# Side-chain swaps in a minibinder against a DUF1380 protein

The starting design is a helical minibinder of 81 residues that sets its first two helices against a DUF1380 domain-containing protein from Enterobacterales. All structures and binding effects described here are computed predictions, and none is an experimental measurement.

Target sequence, possibly one domain of the protein: MYGTVKEVIQYLSEINPEQPIGAIFWDSDDVKDALTMQRDEKISDELAVEALSLAIRKHDADNGICWDTFVNAVDVIRHEEANL

Starting design: SSPRAQRAKAERRLKKALAYMRSILRSIRANGPTEEAVASFYRALRMARELIEGYGLYQYAREASELEAELERLLREAARQ

A model of the two together, with the target as the first chain:
Amino acid sequence: MYGTVKEVIQYLSEINPEQPIGAIFWDSDDVKDALTMQRDEKISDELAVEALSLAIRKHDADNGICWDTFVNAVDVIRHEEANL
Amino acid sequence: SSPRAQRAKAERRLKKALAYMRSILRSIRANGPTEEAVASFYRALRMARELIEGYGLYQYAREASELEAELERLLREAARQ
């Protein structure tokens, strides 16, 4: 799921409150951290948010830490912008 | 955001950096070190230590040091092969 904190709260309010769930939250600072740790690179807030959205929407692999997914999402966005 | 919220977020980022360091160590144990894996580990370690110091998260300092010691042990083992 991708959305603002307000949107996530609304979503959770619509499910059975007694249902056990497990959740790991990622935000755009985690995308920035991934670029720092893997590439020693700073990126803009705008790119970090866009990469987060893309990574969550397109990701269908194992759940867990998705550092490569965020870095790959940044690469996809940069490639698409270069071909405009 | 409040100072308490900022510290709570820093702690979540710190835990993720430590988990990343642990995953790098697992990869190094299985496949041997690479320059990229070692560089990524030390960048994650630097971020972890900055968060510990900047937000007073000293309960994590021992783990960060133990992970660094383990990396150094693995590098010494690899150098002897």
């Amino acid at each position: 799921m991708y959305g603002t904190v307000k949107e996530v709260i609304q979503y959770l309010s619509e499910i059975n409150p007694e249902q056990p769930i497990g959740a790991i939250f990622w935000d755009s600072d985690d995308v920035k951290d991934a670029l720092t740790m893997q590439r020693d690179e700073k990126i803009s807030d705008e790119l970090a948010v866009e990469a987060l959205s893309l990574a969550i929407r397109k990701h269908d692999a194992d759940n867990g830490i998705c550092w490569d997914t965020f870095v790959n999402a940044v690469d996809v966005i940069r490639h698409e912008e270069a071909n405009l | 955001s409040s100072p308490r919220a900022q510290r709570a977020k820093a702690e979540r980022r710190l835990k993720k950096a430590l988990a990343y360091m642990r995953s790098i160590l697992r990869s190094i144990r299985a496949n041997g070190p690479t320059e990229e894996a070692v560089a990524s580990f030390y960048r994650a370690l630097r971020m972890a230590r900055e968060l510990i110091e900047g937000y007073g998260l000293y309960q994590y300092a021992r783990e960060a040091s133990e992970l660094e010691a383990e990396l150094e042990r693995l590098l010494r083992e690899a150098a002897r092969q």

On binder helix 1, Lys9 forms salt bridges with target Asp27 and Asp29, Arg13 with target Asp33, and Lys16 with target Asp30. The target's Met37 meets Tyr20 from the same helix, along with Ser40, Arg43, Ala44 and Met47 from binder helix 2. Every swap is made in the binder, on the best design so far, called the current lead.

Trial 1. What follows from asparagine in place of Ser40, on helix 2? Prediction: The design is predicted to bind more tightly and becomes the current lead. Serine hydrogen-bonds to the backbone of target Met37, whereas asparagine only grazes Met37 and Gln38. Binder Arg43 also loses its bond to the backbone of target Thr36, so the contacts do not explain the gain.

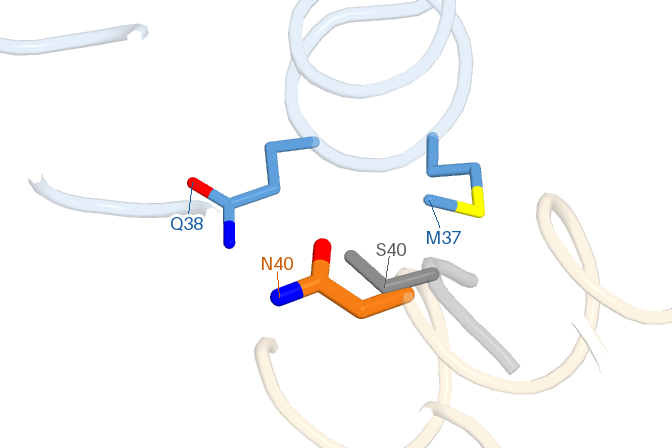
Asparagine (orange) in place of Ser40 (gray), with target Met37 and Gln38 in blue. Here and below, any dashes link polar atoms that lie close in one sampled model; a bond that most other predictions lack is treated as absent in the text.

Trial 2. What about leucine in place of Ala17, tryptophan in place of Asn40 and valine in place of Arg43? Prediction: This combination is predicted to bind far worse and is dropped. Leu17 and Trp40 make fuller contact with target Met37 and Gln38, respectively. Val43 still meets Met37 but gives up arginine's hydrogen bonds to the target backbone. Binder Ala44 also loses contact with target Met37, and binder Arg46 loses a salt bridge to target Asp40. No single swap can be blamed.

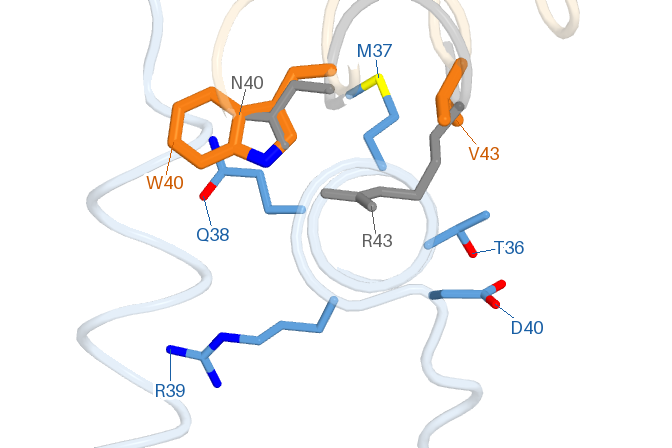
Valine in place of Arg43 and tryptophan in place of Asn40, beside target Thr36 through Asp40.

Trial 3. How does tyrosine in place of Lys9, on helix 1, affect binding? Prediction: The variant is predicted to bind more weakly, so lysine stays. The salt bridges to target Asp27 and Asp29 become hydrogen bonds. A bulky neutral ring may suit this acidic patch poorly, even though binder Arg12 gains salt bridges to target Asp27 and Asp30.

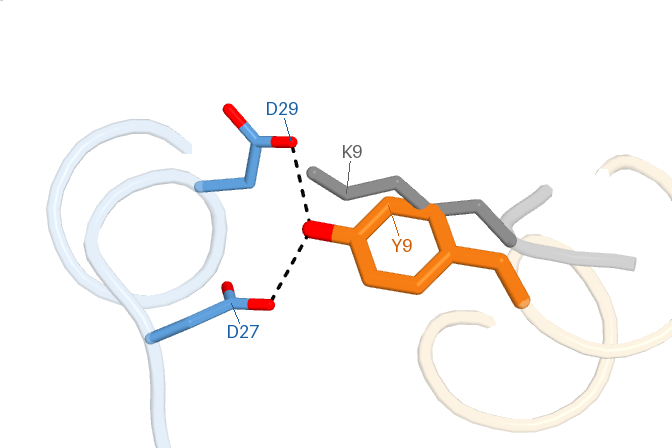
Tyrosine in place of Lys9, with target Asp27 and Asp29.

Trial 4. What happens with tryptophan in place of Arg43? Prediction: Far weaker binding is predicted, and the current lead stands. Arginine bonds to the backbone of target Met37 and Gln38, but tryptophan cannot be placed with confidence. Its rigid rings may not fit, although there is no reliable structure to show this.

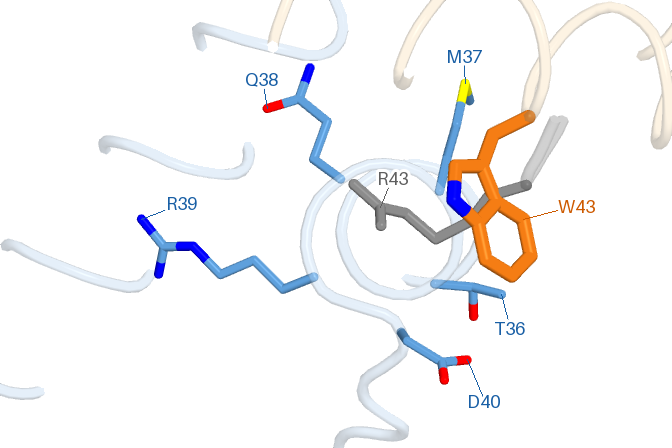
Tryptophan in place of Arg43, near target Thr36 through Asp40.

Trial 5. What is the effect of phenylalanine in place of Tyr20, on helix 1? Prediction: The design is predicted to bind worse, and tyrosine is kept. The ring still rests against target Met37 and Trp67, and it touches Gln38, but the hydrogen bond that tyrosine makes to Gln38 in the current lead is gone. The hydroxyl therefore seems to contribute.

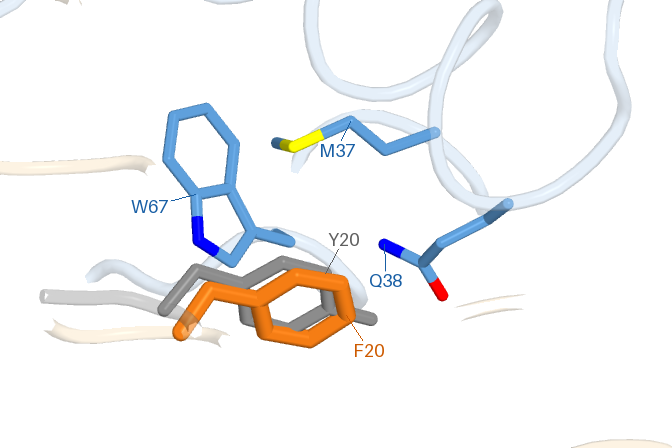
Phenylalanine in place of Tyr20, with target Met37, Gln38 and Trp67.

Trial 6. How does arginine in place of Lys16, on helix 1, fare? Prediction: It is predicted to bind more weakly and is set aside. Arginine keeps the salt bridge to target Asp30, the bond to the Phe25 backbone and the contact with Trp26, but loses Trp67. Binder Tyr20 and Arg43 also lose their hydrogen bonds to target Gln38. Shape appears to matter here as well as charge.

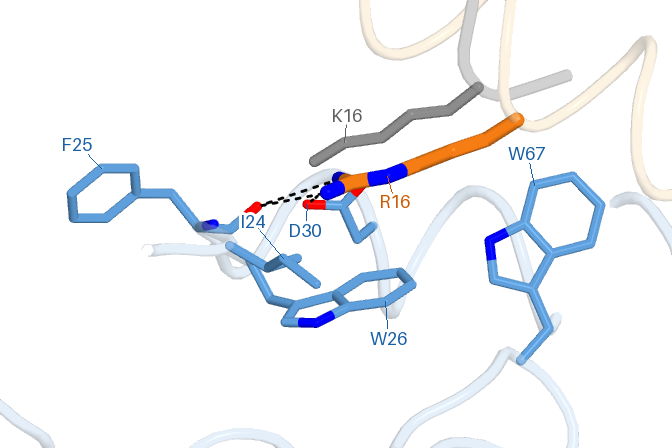
Arginine in place of Lys16, with target Phe25, Trp26, Asp30 and Trp67.

Trial 7. What comes of phenylalanine in place of Ala44, on helix 2? Prediction: The variant is predicted to bind far worse, so alanine remains. Alanine's methyl group sits against target Met37, while the position of phenylalanine is uncertain. A plausible inference is that there is too little room for a ring.

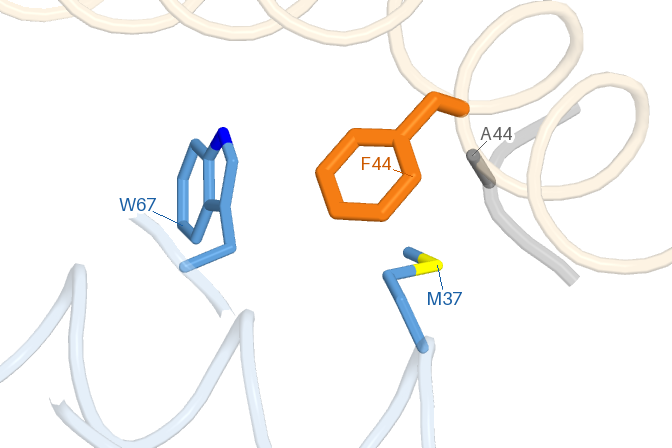
Phenylalanine in place of Ala44, near target Met37 and Trp67.

Trial 8. What happens with asparagine in place of Arg43? Prediction: This design is predicted to bind better and becomes the current lead. Asparagine still touches target Met37 and bonds to its backbone, while giving up arginine's contacts with Gln38 and Asp40. Binder Tyr20 now also leans against target Gln38. A compact polar group may supply the useful hydrogen bond with less flexibility to lose on binding.

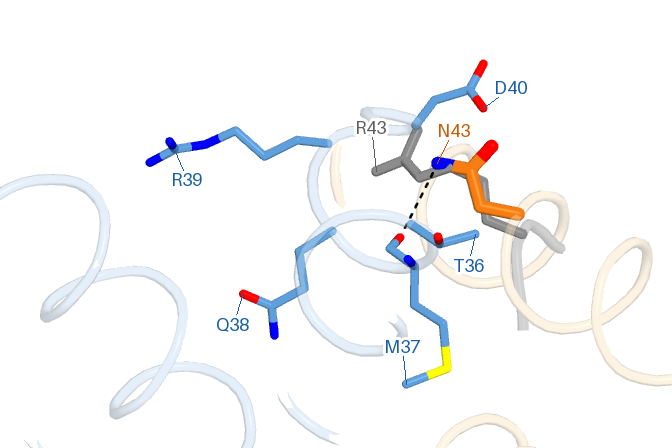
Asparagine in place of Arg43, beside target Thr36 through Asp40.

Trial 9. What about arginine in place of Asn40? Prediction: Predicted binding is about the same, and asparagine is retained. Both side chains lie against target Gln38, so a long polar residue seems acceptable here. Binder Tyr20 loses its hydrogen bond and packing with Gln38, with no evident net cost.

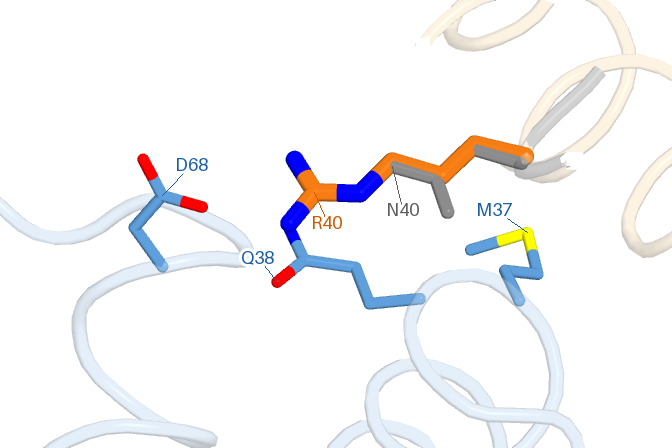
Arginine in place of Asn40, with target Met37, Gln38 and Asp68.

Trial 10. How does leucine in place of Asn40 compare? Prediction: The design is predicted to bind worse and is not kept. Leucine also meets target Gln38, though binder Tyr20 no longer packs there. Arginine caused that loss too without a penalty, so the likelier explanation is that this spot prefers a polar side chain.

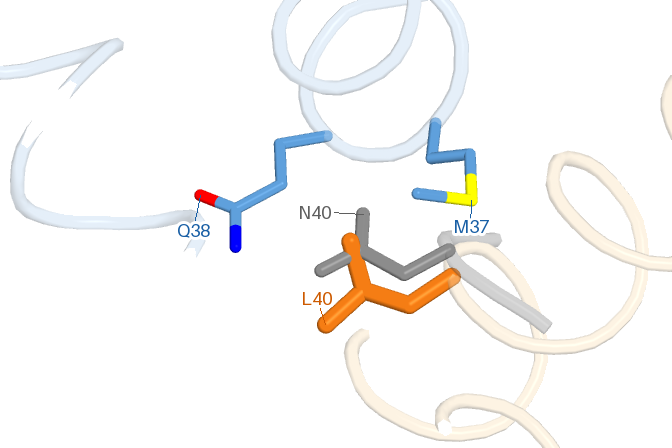
Leucine in place of Asn40, with target Met37 and Gln38.

Trial 11. What results from phenylalanine in place of Tyr20, proline in place of Ser23 and phenylalanine in place of Tyr60? Prediction: Weaker binding is predicted, and the current lead is unchanged. Position 20 again loses its hydrogen bond to target Gln38, while positions 23 and 60 make no lasting target contact before or after. Trial 5 suggests that the first swap could suffice, though proline may also disturb helix 1.

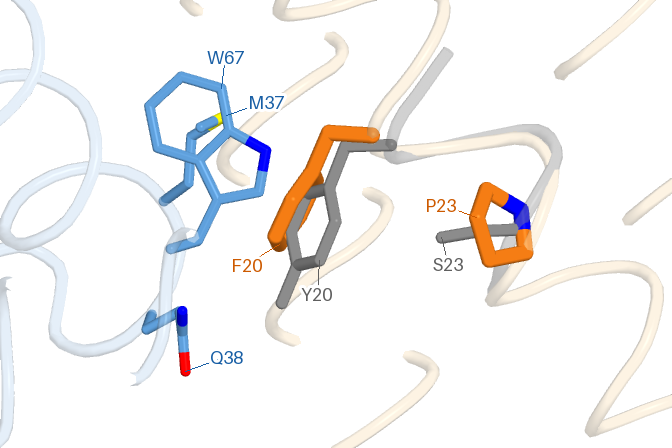
Phenylalanine in place of Tyr20 and proline in place of Ser23, with target Met37, Gln38 and Trp67.

Trial 12. What about isoleucine in place of Ala17, valine in place of Ile28 and leucine in place of Arg80? Prediction: The variant is predicted to bind about as well and is not adopted. On helix 1, Ile17 rests against target Met37, which alanine only brushes. Positions 28 and 80 stay out of the interface. The added nonpolar contact brings no net gain in this combination.

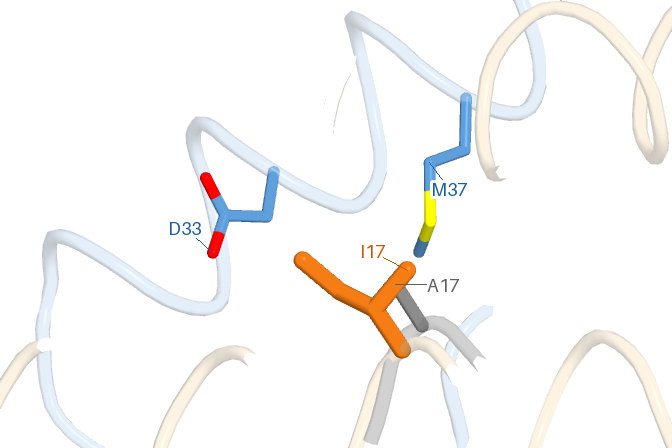
Isoleucine in place of Ala17, with target Asp33 and Met37.

Trial 13. What follows from serine in place of Asn40, arginine in place of Asn43 and methionine in place of Leu71? Prediction: This design is predicted to bind more weakly, so the current lead stays. The two restored starting residues recover their bonds to the target backbone from Thr36 to Gln38, and position 71, on helix 3, makes no lasting target contact. The result agrees with trials 1 and 8: more hydrogen bonds need not mean better predicted binding.

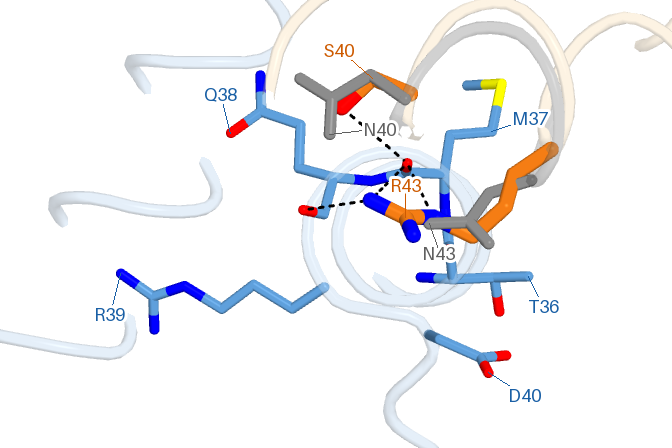
Arginine in place of Asn43 and serine in place of Asn40, beside target Thr36 through Asp40.

Trial 14. What does glycine in place of Ala17 do? Prediction: Little change in binding is predicted, and alanine stays. Either residue only skims target Met37, and binder Tyr20 loses its packing against target Gln38. The methyl group apparently adds little.

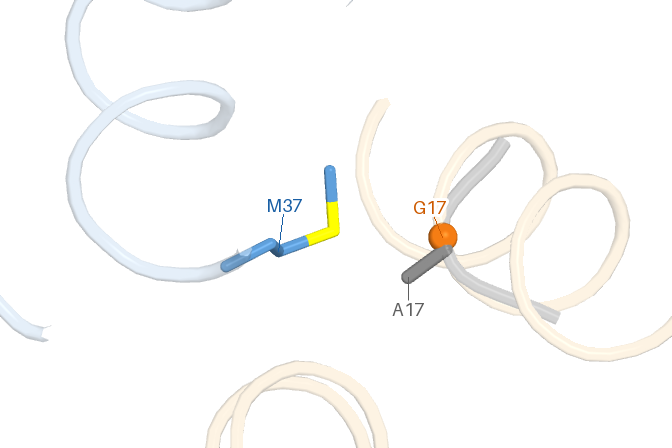
Glycine in place of Ala17, with target Met37.

Trial 15. How do isoleucine in place of Ala17, leucine in place of Met47 and phenylalanine in place of Tyr60 fare together? Prediction: The design is predicted to bind more tightly, and all three swaps enter the current lead. Ile17 adds contact with target Met37. On helix 2, Leu47 covers target Asp33, Thr36 and Met37 as methionine did, while position 60, on helix 3, remains outside the interface. A snugger fit around Met37 is plausible, but no swap is isolated, and Ile17 and Phe60 each appeared earlier in combinations that brought no gain.

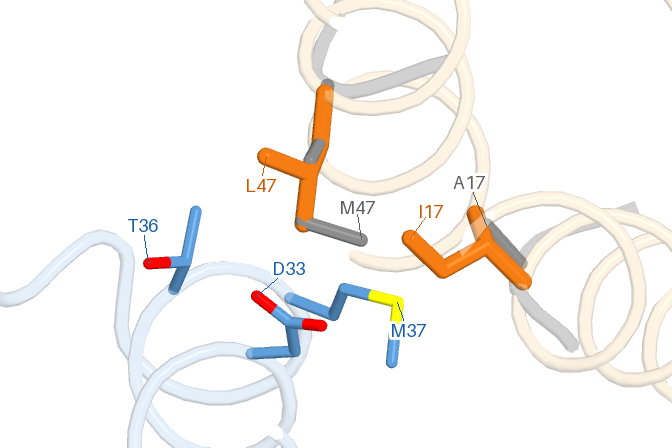
Leucine in place of Met47 and isoleucine in place of Ala17, with target Asp33, Thr36 and Met37.

Trial 16. What is the effect of serine in place of Lys9? Prediction: The variant is predicted to bind about equally well, and lysine is kept. Serine loses the salt bridges to target Asp27 and Asp29 and scarcely reaches the latter, while binder Arg13 gains contact with it. Those bridges seem dispensable, which suggests that tyrosine's penalty in trial 3 comes more from bulk than from lost charge.

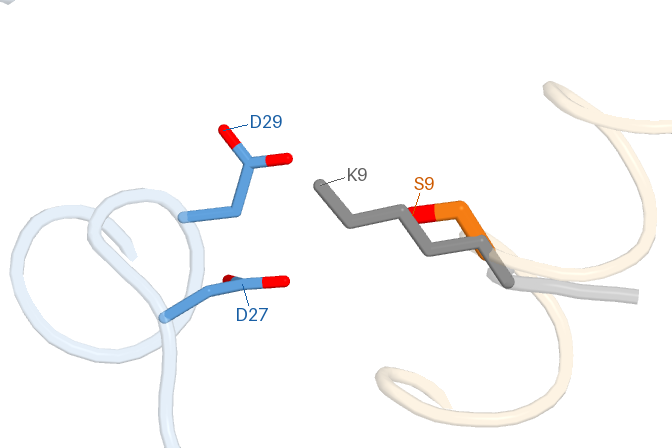
Serine in place of Lys9, with target Asp27 and Asp29.

Trial 17. What about tyrosine in place of Arg26, on helix 1? Prediction: Predicted binding is essentially unchanged, and the swap is not carried forward. Neither side chain has a persistent contact with the target, which probably explains the indifference.

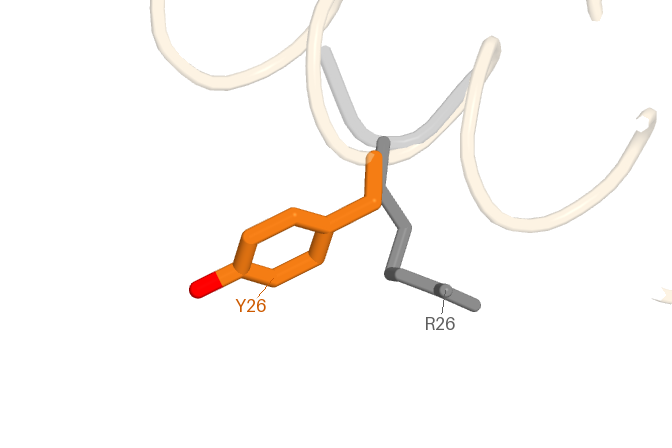
Tyrosine in place of Arg26, with no target residue near enough to be drawn.

Trial 18. What happens with tyrosine in place of Ile17? Prediction: The design is predicted to bind worse, so isoleucine remains. Tyrosine trades contact with target Met37 for contacts with Asp33 and Trp67, including a hydrogen bond to Asp33. Since alanine and glycine are tolerated with little Met37 contact, the trouble may lie in accommodating a large ring.

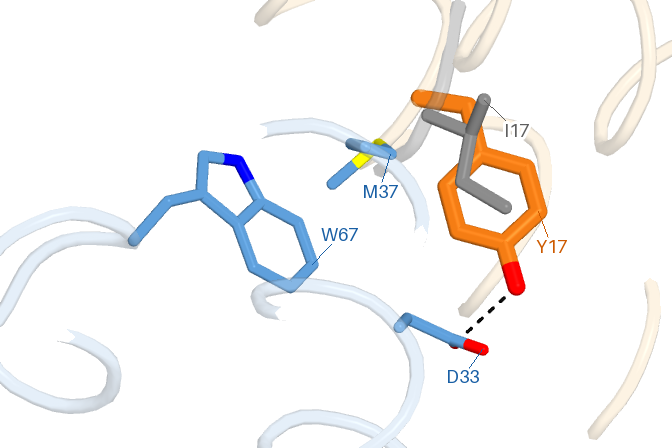
Tyrosine in place of Ile17, with target Asp33, Met37 and Trp67.

Trial 19. How does glutamine in place of Lys16 compare? Prediction: It is predicted to bind more weakly, and lysine stays. Glutamine still touches target Trp67 but loses the Asp30 salt bridge, the bond to the Phe25 backbone and the Trp26 contact. A new salt bridge from binder Arg12 to target Asp30 apparently cannot compensate. Together with trial 6, this suggests that both lysine's charge and its slender shape count.

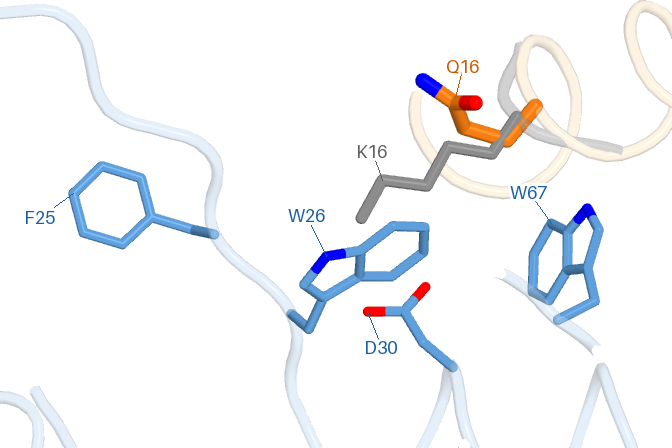
Glutamine in place of Lys16, with target Phe25, Trp26, Asp30 and Trp67.

The best design overall comes from trial 15 and is predicted to bind far more tightly than the start, with a confidently modelled interface. It differs from the start by Ile17, Asn40, Asn43, Leu47 and Phe60.

Final design: SSPRAQRAKAERRLKKILAYMRSILRSIRANGPTEEAVANFYNALRLARELIEGYGLYQFAREASELEAELERLLREAARQ

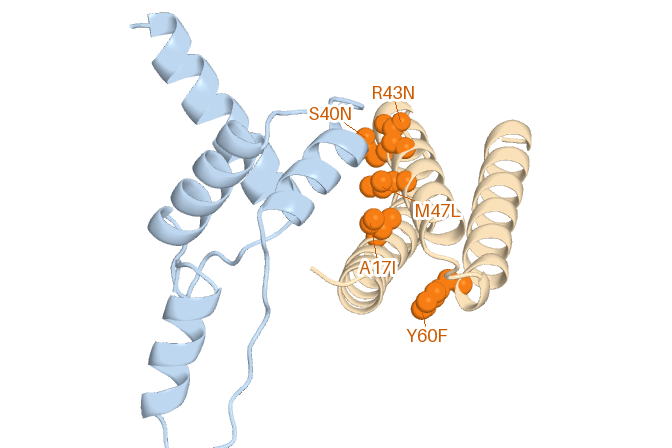
The final complex, with the target pale blue, the binder pale orange and the side chains that differ from the start as orange spheres.

The predictions favor a binder that surrounds target Met37 with closely fitting side chains: a small alanine at binder position 44, a tyrosine at 20 whose hydroxyl can reach target Gln38, and aliphatic residues at 17 and 47, though these last two are supported only in combination. Beside this cluster they favor polar residues, with asparagine at binder position 43 to bond to the target backbone and asparagine or arginine at 40.

Along the target's acidic stretch, the predictions favor lysine at binder position 16, where it pairs with target Asp30 and lies against Trp26 and Trp67. Binder Arg13 and Arg46 form salt bridges to target Asp33 and Asp40, respectively, but were never varied, and the charge at binder position 9 appears optional. The changes to avoid in the binder, according to the predictions, are aromatic rings at 9, 17, 43 and 44, leucine at 40, removal of the Tyr20 hydroxyl, and arginine or glutamine in place of Lys16.